Side-chain substitutions in a minibinder against a DUF5678 protein

The target was a DUF5678 domain-containing protein from Chloroflexota: MYDIAERAEFIAKGQKVYEKLKGELEPAHEGEIVAIHPQSGDHFLGKSLNVADEKAFAKYPDQWLYFVRIGSPEATLPLKTW

The starting design was an 88-residue minibinder: MSKLEIIREKIIKKLEEFLEKKGLPKVSEEIINNPLVGPDEMVFGIDIAIGKDENGNPILEDMPFIIDEETSPDDIVKRKKKAIEALQ

Predicted structure:
């Protein structure tokens, strides 16, 4: 489990990954959910939260994921899916 | 009851039985409200007591669940049982 500082660093890394992907994702996938694995920089798309989580879990089980609605980056959910 | 609520109750019931056998009692449960949760899906969590700290207070682990109307309760339960065994 992350302490307060580790959680803040996790969120900041997730935000940075989203900013790098933003130009690619927002034109084609606005309103969809992206699951970001900040440590690797990988991302997984889904039309719903559950679909994005399932794809991300297949590669990164039992890890913290940073979920964002594409085009609405203030709507986020950091969650450990185990 | 809605389909999502039925799925959630099946998952929790099966896990409560398993957790009790493992000596890892469920302490609480909650539905998690977040703007990312769509109308045909649900996020919920349970807190599990996994030990005690230096003062005798329970150490809690939060186990989240993401489900939709297509979720198989048995598949989710199998996944969570494996994860619970890894805690021990």

The site had three parts. A pocket formed by target Ile33, Phe67, Val68, Arg69, Ala75, Thr76 and Leu77 held Leu36 from a binder loop. A target helix bearing Leu49, Asn50 and Asp53 met binder Glu41, Ile66 and Asp68. The target's last residue, Trp82, lay against the binder's third strand and second helix.

All structures, and every verdict on whether binding rose, fell or held, were computed rather than measured. Each candidate was made from the best design so far and compared with it.

In a word, the prediction for Asp47Asn was neutral. Neither side chain at this position in the binder's second strand kept contact with the target, which probably explains why removing the charge mattered little. The starting design stayed.

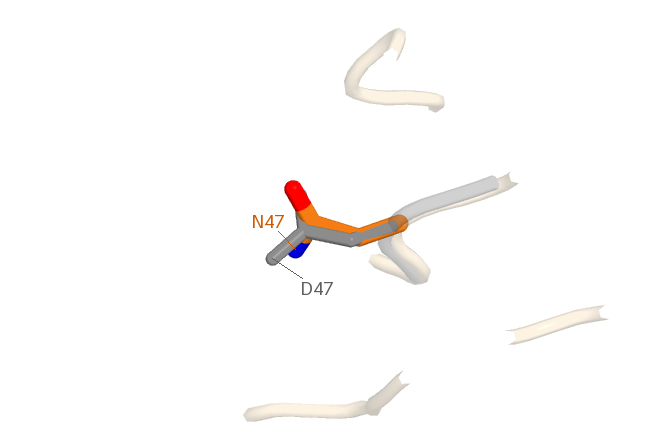
Asp47Asn is shown with the old side chain gray and the new one orange, with no target residue (blue in the close-ups) near enough to draw. Dashes in these pictures mark polar contacts in a single prediction; the discussion ignores those that don't recur across predictions.

The Pro39Glu variant was predicted to keep the affinity of the starting design, and was not adopted. This loop position made no lasting target contact as either rigid proline or charged glutamate.

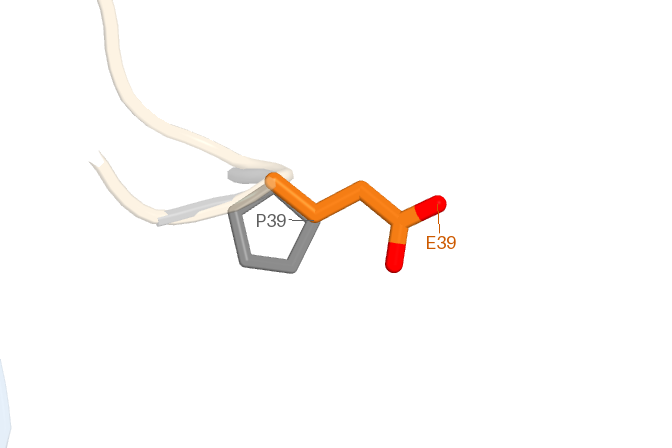
Pro39Glu is shown with no target residue close enough to draw.

In the model, Leu36Tyr + Glu41Leu + Asp62Leu + Lys80Ile rendered the binder far less sticky toward the target. Binder Leu36 had filled the pocket, Glu41 had hydrogen-bonded to the backbone of target Leu49 and Asn50, and binder Asp62 and Lys80 had bonded to target Trp82. The candidate could not be placed reliably, so crowding by tyrosine and the loss of glutamate's bonds were only possible causes.

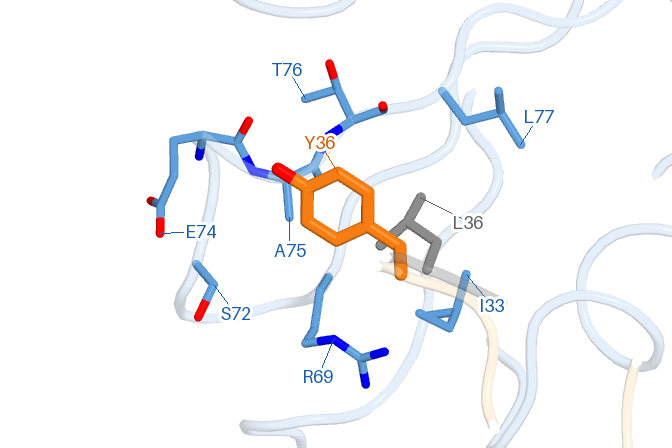
Leu36Tyr is laid onto the earlier design's pose among target residues including Ile33, Arg69, Ala75 and Leu77.

Summed up briefly, Leu36Glu + Asp62Leu + Met63Trp + Pro64Phe was computed to be far worse, and no trustworthy complex emerged. Burying a charge in place of binder Leu36 would probably be costly. The larger rings may also have fitted poorly on the third strand, where Met63 had rested against target Trp82, and Pro64 against target Leu79 and Trp82.

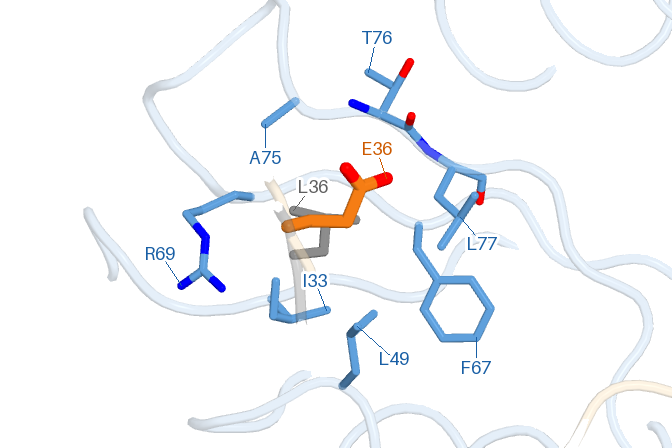
Leu36Glu is shown with target residues including Ile33, Phe67, Arg69 and Leu77.

The Lys3Arg + Gly45Ser + Ile84Thr variant was predicted to gain affinity and became the best design so far. Binder positions 3, in the first helix, and 45, in the second strand, had no stable target contact before or after, while position 84 only grazed target Trp82 either way. The contacts did not explain the gain.

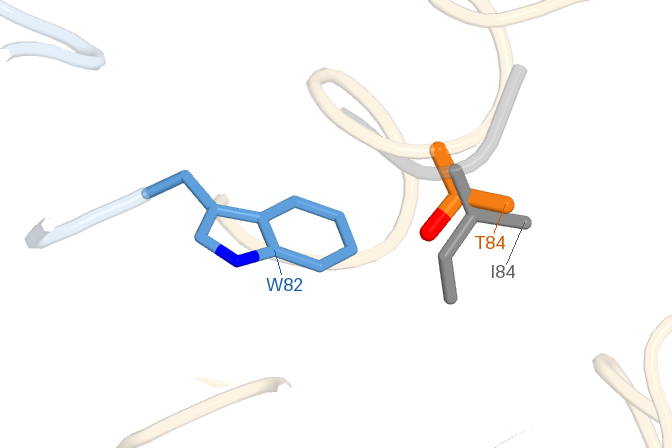
Ile84Thr is shown beside target Trp82.

As modelled, Asn34Gln + Pro35Ile + Arg79Met + Ala83Tyr made the binder much less sticky, leaving its position uncertain. In the binder's loop, Asn34 had bonded to the backbone of target Thr76, and the Pro35 backbone to target Arg69. In its second helix, Arg79 had touched target Phe57, and Ala83 target Trp82. A looser loop or a crowded tryptophan could each have contributed.

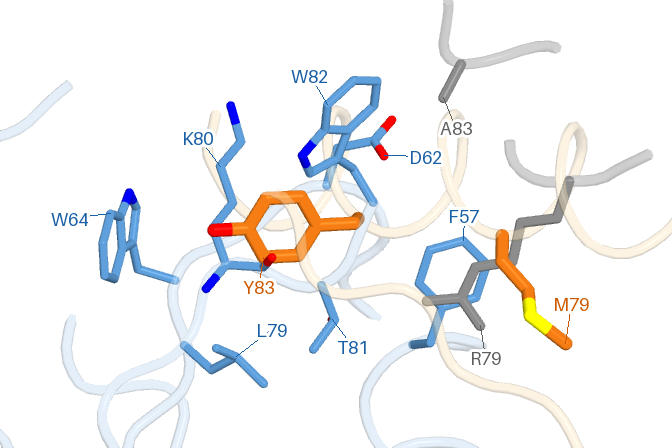
Arg79Met and Ala83Tyr are laid onto the earlier design's pose near target residues including Phe57, Asp62 and Trp82.

The one-word forecast for Ile48Leu was worse. Isoleucine on the binder's second strand had just brushed target Trp82, and leucine lost that touch. The two are isomers, so shape apparently mattered here, perhaps through packing within the binder.

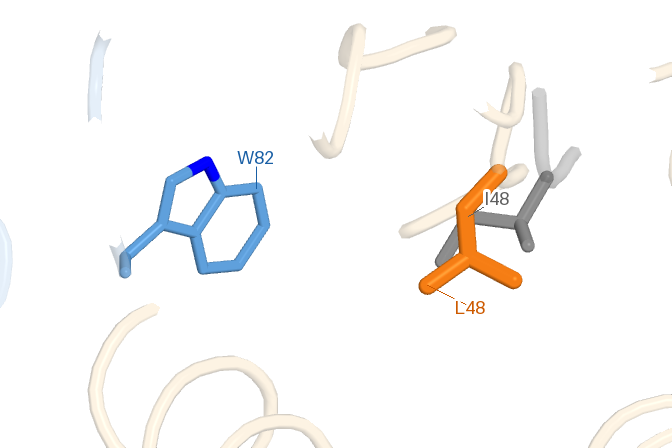
Ile48Leu is shown with target Trp82.

The Ile48Val variant was also expected to lose affinity. Valine kept isoleucine's branching near the backbone but was one carbon shorter, and it too lost the light contact with target Trp82. Together, the two candidates suggested that this position needed both reach and branching.

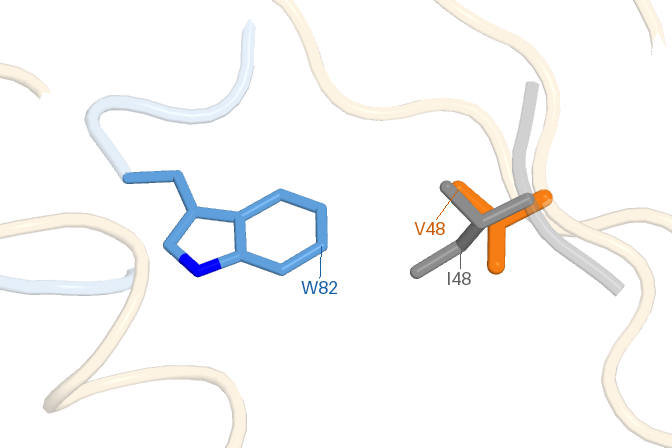
Ile48Val is shown with target Trp82.

In the prediction, Arg8Lys + Leu36Ser + Met63Phe + Ala83Glu left the binder less sticky. Ser36 traded broad pocket packing for hydrogen bonds to target Arg69 and Ala75, and Glu83 brought a negative charge near target Asp62. Binder positions 61 to 63 lost their hold on target Trp82, while position 8 stayed out of contact. New contacts from binder Val37 to target Leu49 and binder Arg79 to target Trp82 apparently did not compensate.

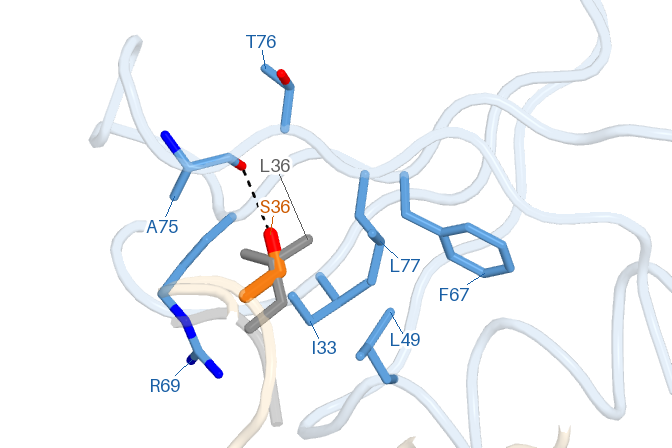
Leu36Ser is shown among target residues including Ile33, Phe67, Arg69 and Ala75.

Put briefly, the prediction for Leu36Val + Glu41Ile + Arg79Gln + Leu87Val was far worse, with no dependable binding arrangement. The shorter valines may have fallen short of the pocket and of target Trp82, which the leucines had reached. Isoleucine could not supply the side-chain hydrogen bonds of binder Glu41, and the arginine that had lain against target Phe57 was gone too.

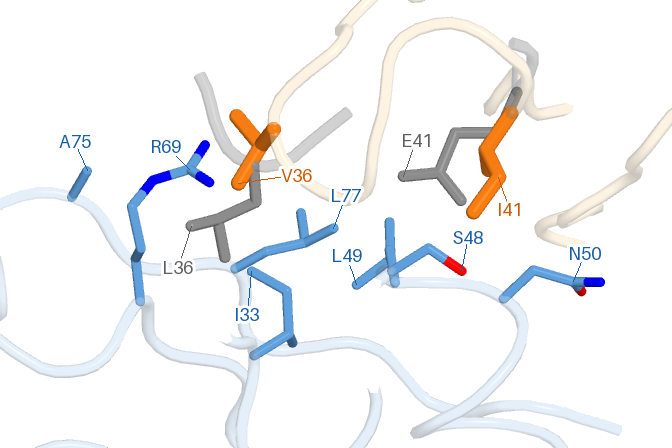
Leu36Val and Glu41Ile are laid onto the earlier design's pose near target residues including Ile33, Leu49, Asn50 and Leu77.

The Lys80Ala variant was predicted to bind more tightly and was carried forward. The lysine, in the binder's second helix, had leaned on target Trp82 and bonded to its backbone, whereas alanine did neither. Binder Asp62 also lost its bond to that tryptophan, and binder Arg79 its contact with target Phe57. In exchange, binder Pro64 formed a backbone-to-backbone hydrogen bond with target Trp82, binder Phe65 packed against the same residue, and binder Ile66 reached target Thr81. Trimming the long side chain probably let the target's tail settle along the third strand, so a residue that makes contacts may still obstruct better ones.

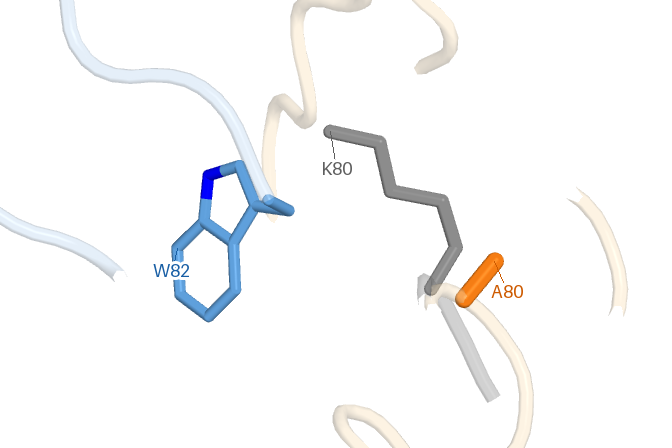
Binder Lys80Ala is shown beside target Trp82.

By computation, Glu20Lys + Glu70Asp + Pro73Asp + Thr84Ile rendered the binder stickier, and all four substitutions were kept. The first three had no persistent target contact. The restored Ile84 packed against target Trp82, which threonine had ceased to touch, while binder Asp62 and Arg79 regained their contacts with target Trp82 and Phe57, respectively. A nonpolar side chain suits a tryptophan ring, but its share of the gain was not isolated.

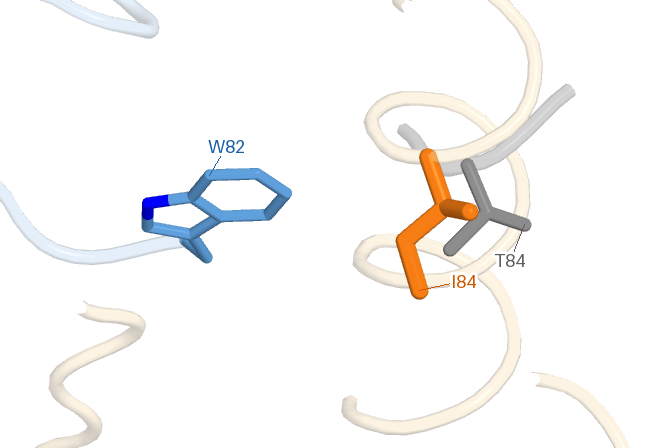
Thr84Ile is shown beside target Trp82.

In short, Glu41Ala + Glu61Asp + Leu87His was predicted to be far worse. Alanine gave up the hydrogen bonds to target Leu49 and Asn50, and the shorter Asp61 lost a salt bridge that Glu61 had by then formed with target Lys80. His87 still met target Trp82, but binder Pro64 lost its bond to that residue and Phe65 its packing. Removing two polar anchors together probably loosened the interface.

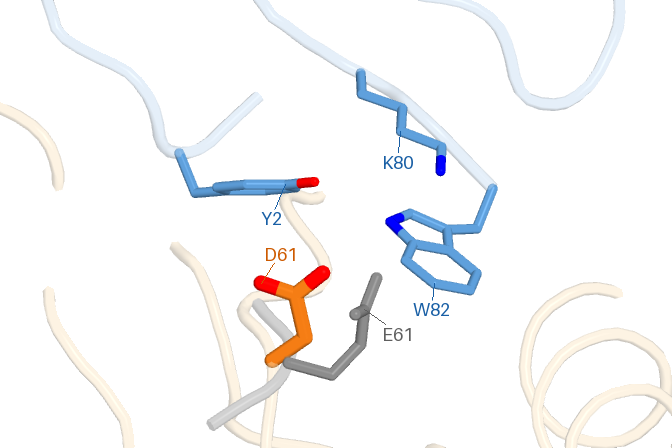
Glu61Asp is shown with target Tyr2, Lys80 and Trp82.

The Asn34Gly + Glu41Asn + Asp62Glu + Ile66Phe variant was expected to lose a great deal of affinity. Gly34 let go of target Thr76 and Leu77, Asn41 only skimmed target Leu49, and Glu62 lost the backbone bond to target Trp82. Phe66 retained most of isoleucine's partners and added target Phe67, but any benefit seemed outweighed by the lost hydrogen bonds.

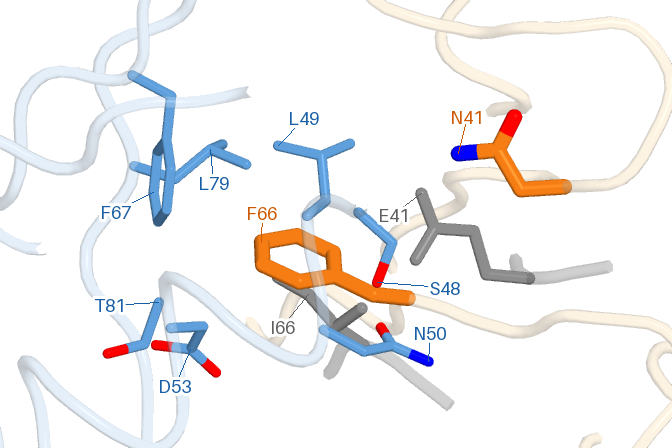
Ile66Phe and Glu41Asn are shown with target residues including Leu49, Asn50, Asp53 and Phe67.

In the model, Leu87Met made the binder less sticky. Methionine, near the end of the second helix, still lay against target Trp82, but binder Ile84 no longer did. Branched leucine may have organized this nonpolar cluster better than a flexible, unbranched chain.

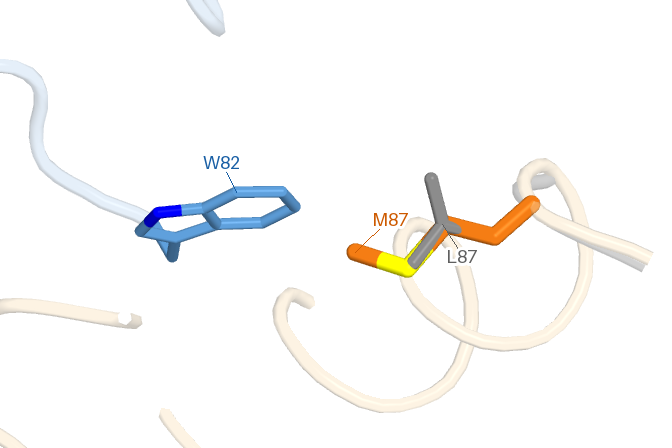
Leu87Met is shown beside target Trp82.

The short verdict computed for Glu41Gln + Glu61Asn + Arg79Gly was far worse. Gln41 touched target Asn50 but made neither backbone bond despite its similar size, hinting that the charge mattered. Asn61 lost the salt bridge to target Lys80, and Gly79 lost contact with target Phe57 and Trp82. Binder Ile84 and Leu87 also came away from the tryptophan, perhaps because glycine destabilized their helix.

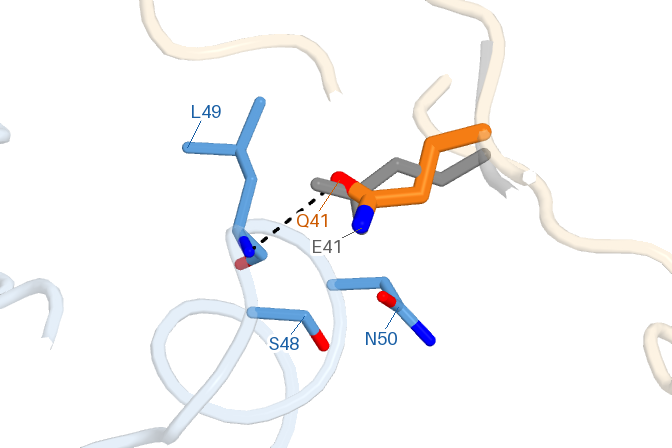
Glu41Gln is shown with target Ser48, Leu49 and Asn50.

The Met63Phe + Phe65Leu + Ala83Glu variant was predicted to bind much more weakly. All three new side chains still touched target Trp82, but binder Glu61 and Leu87 stopped packing against it. Glu83 again sat close to target Asp62, making charge repulsion a plausible contributor alongside the altered packing.

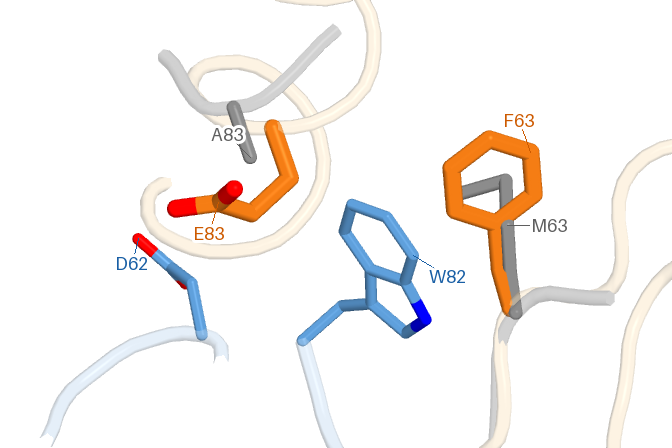
Ala83Glu and Met63Phe are shown with target Asp62 and Trp82.

As modelled, Glu41Lys + Glu61Gln + Ile66Val left the binder far less sticky, with no convincing placement on the target. Lysine reversed the charge that had faced target Leu49 and Asn50, glutamine could not form a salt bridge with target Lys80, and valine shortened a side chain that had spanned the target's helix and tail. Any of these may have contributed.

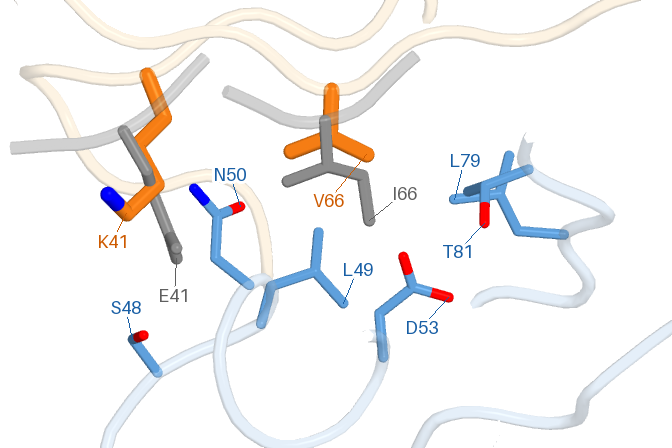
Ile66Val and Glu41Lys are shown with target residues including Leu49, Asn50, Asp53 and Leu79.

The best design overall carried Lys3Arg + Glu20Lys + Gly45Ser + Glu70Asp + Pro73Asp + Lys80Ala, with position 84 back at isoleucine. It was predicted to bind far better than the starting design, through a confidently modelled interface.

Its sequence was: MSRLEIIREKIIKKLEEFLKKKGLPKVSEEIINNPLVGPDEMVFSIDIAIGKDENGNPILEDMPFIIDEDTSDDDIVKRAKKAIEALQ

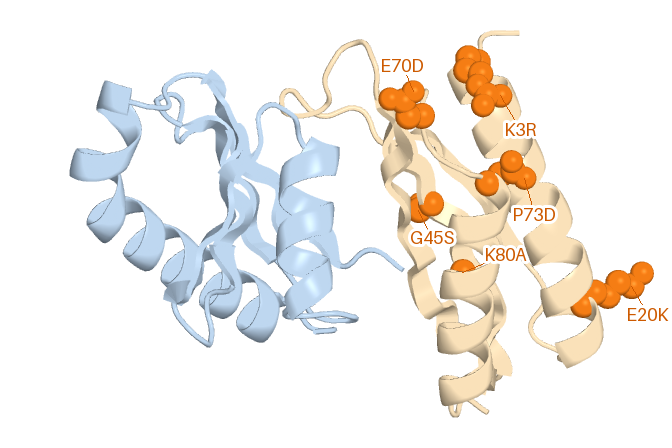
The whole final complex is shown with the target pale blue, the binder pale orange and the side chains that differ from the start as orange spheres.

The predictions favored a binder that surrounded target Trp82 with nonpolar side chains while leaving room for the target's tail. Binder Met63, Pro64, Phe65, Ala83, Ile84 and Leu87 provided that setting. The clearest evidence came from single substitutions, which favored alanine over lysine at binder position 80, isoleucine over leucine or valine at 48, and leucine over methionine at 87.

Elsewhere, the favored design kept Leu36 in the target's pocket, with hydrogen bonds from neighboring Asn34 and Pro35, and nonpolar Ile66 against target Leu49 and Leu79. Binder Glu41 met the start of the target helix, where exposed backbone amides suit a negative charge. Binder Glu61 paired with target Lys80, and binder Arg79 lay against target Phe57. These positions were changed only in groups, so their individual importance was less certain, although every candidate that replaced Glu41 fared far worse. The predictions argued against removing either glutamate, changing the size or polarity of binder Leu36, or placing an acid at binder position 83 beside target Asp62.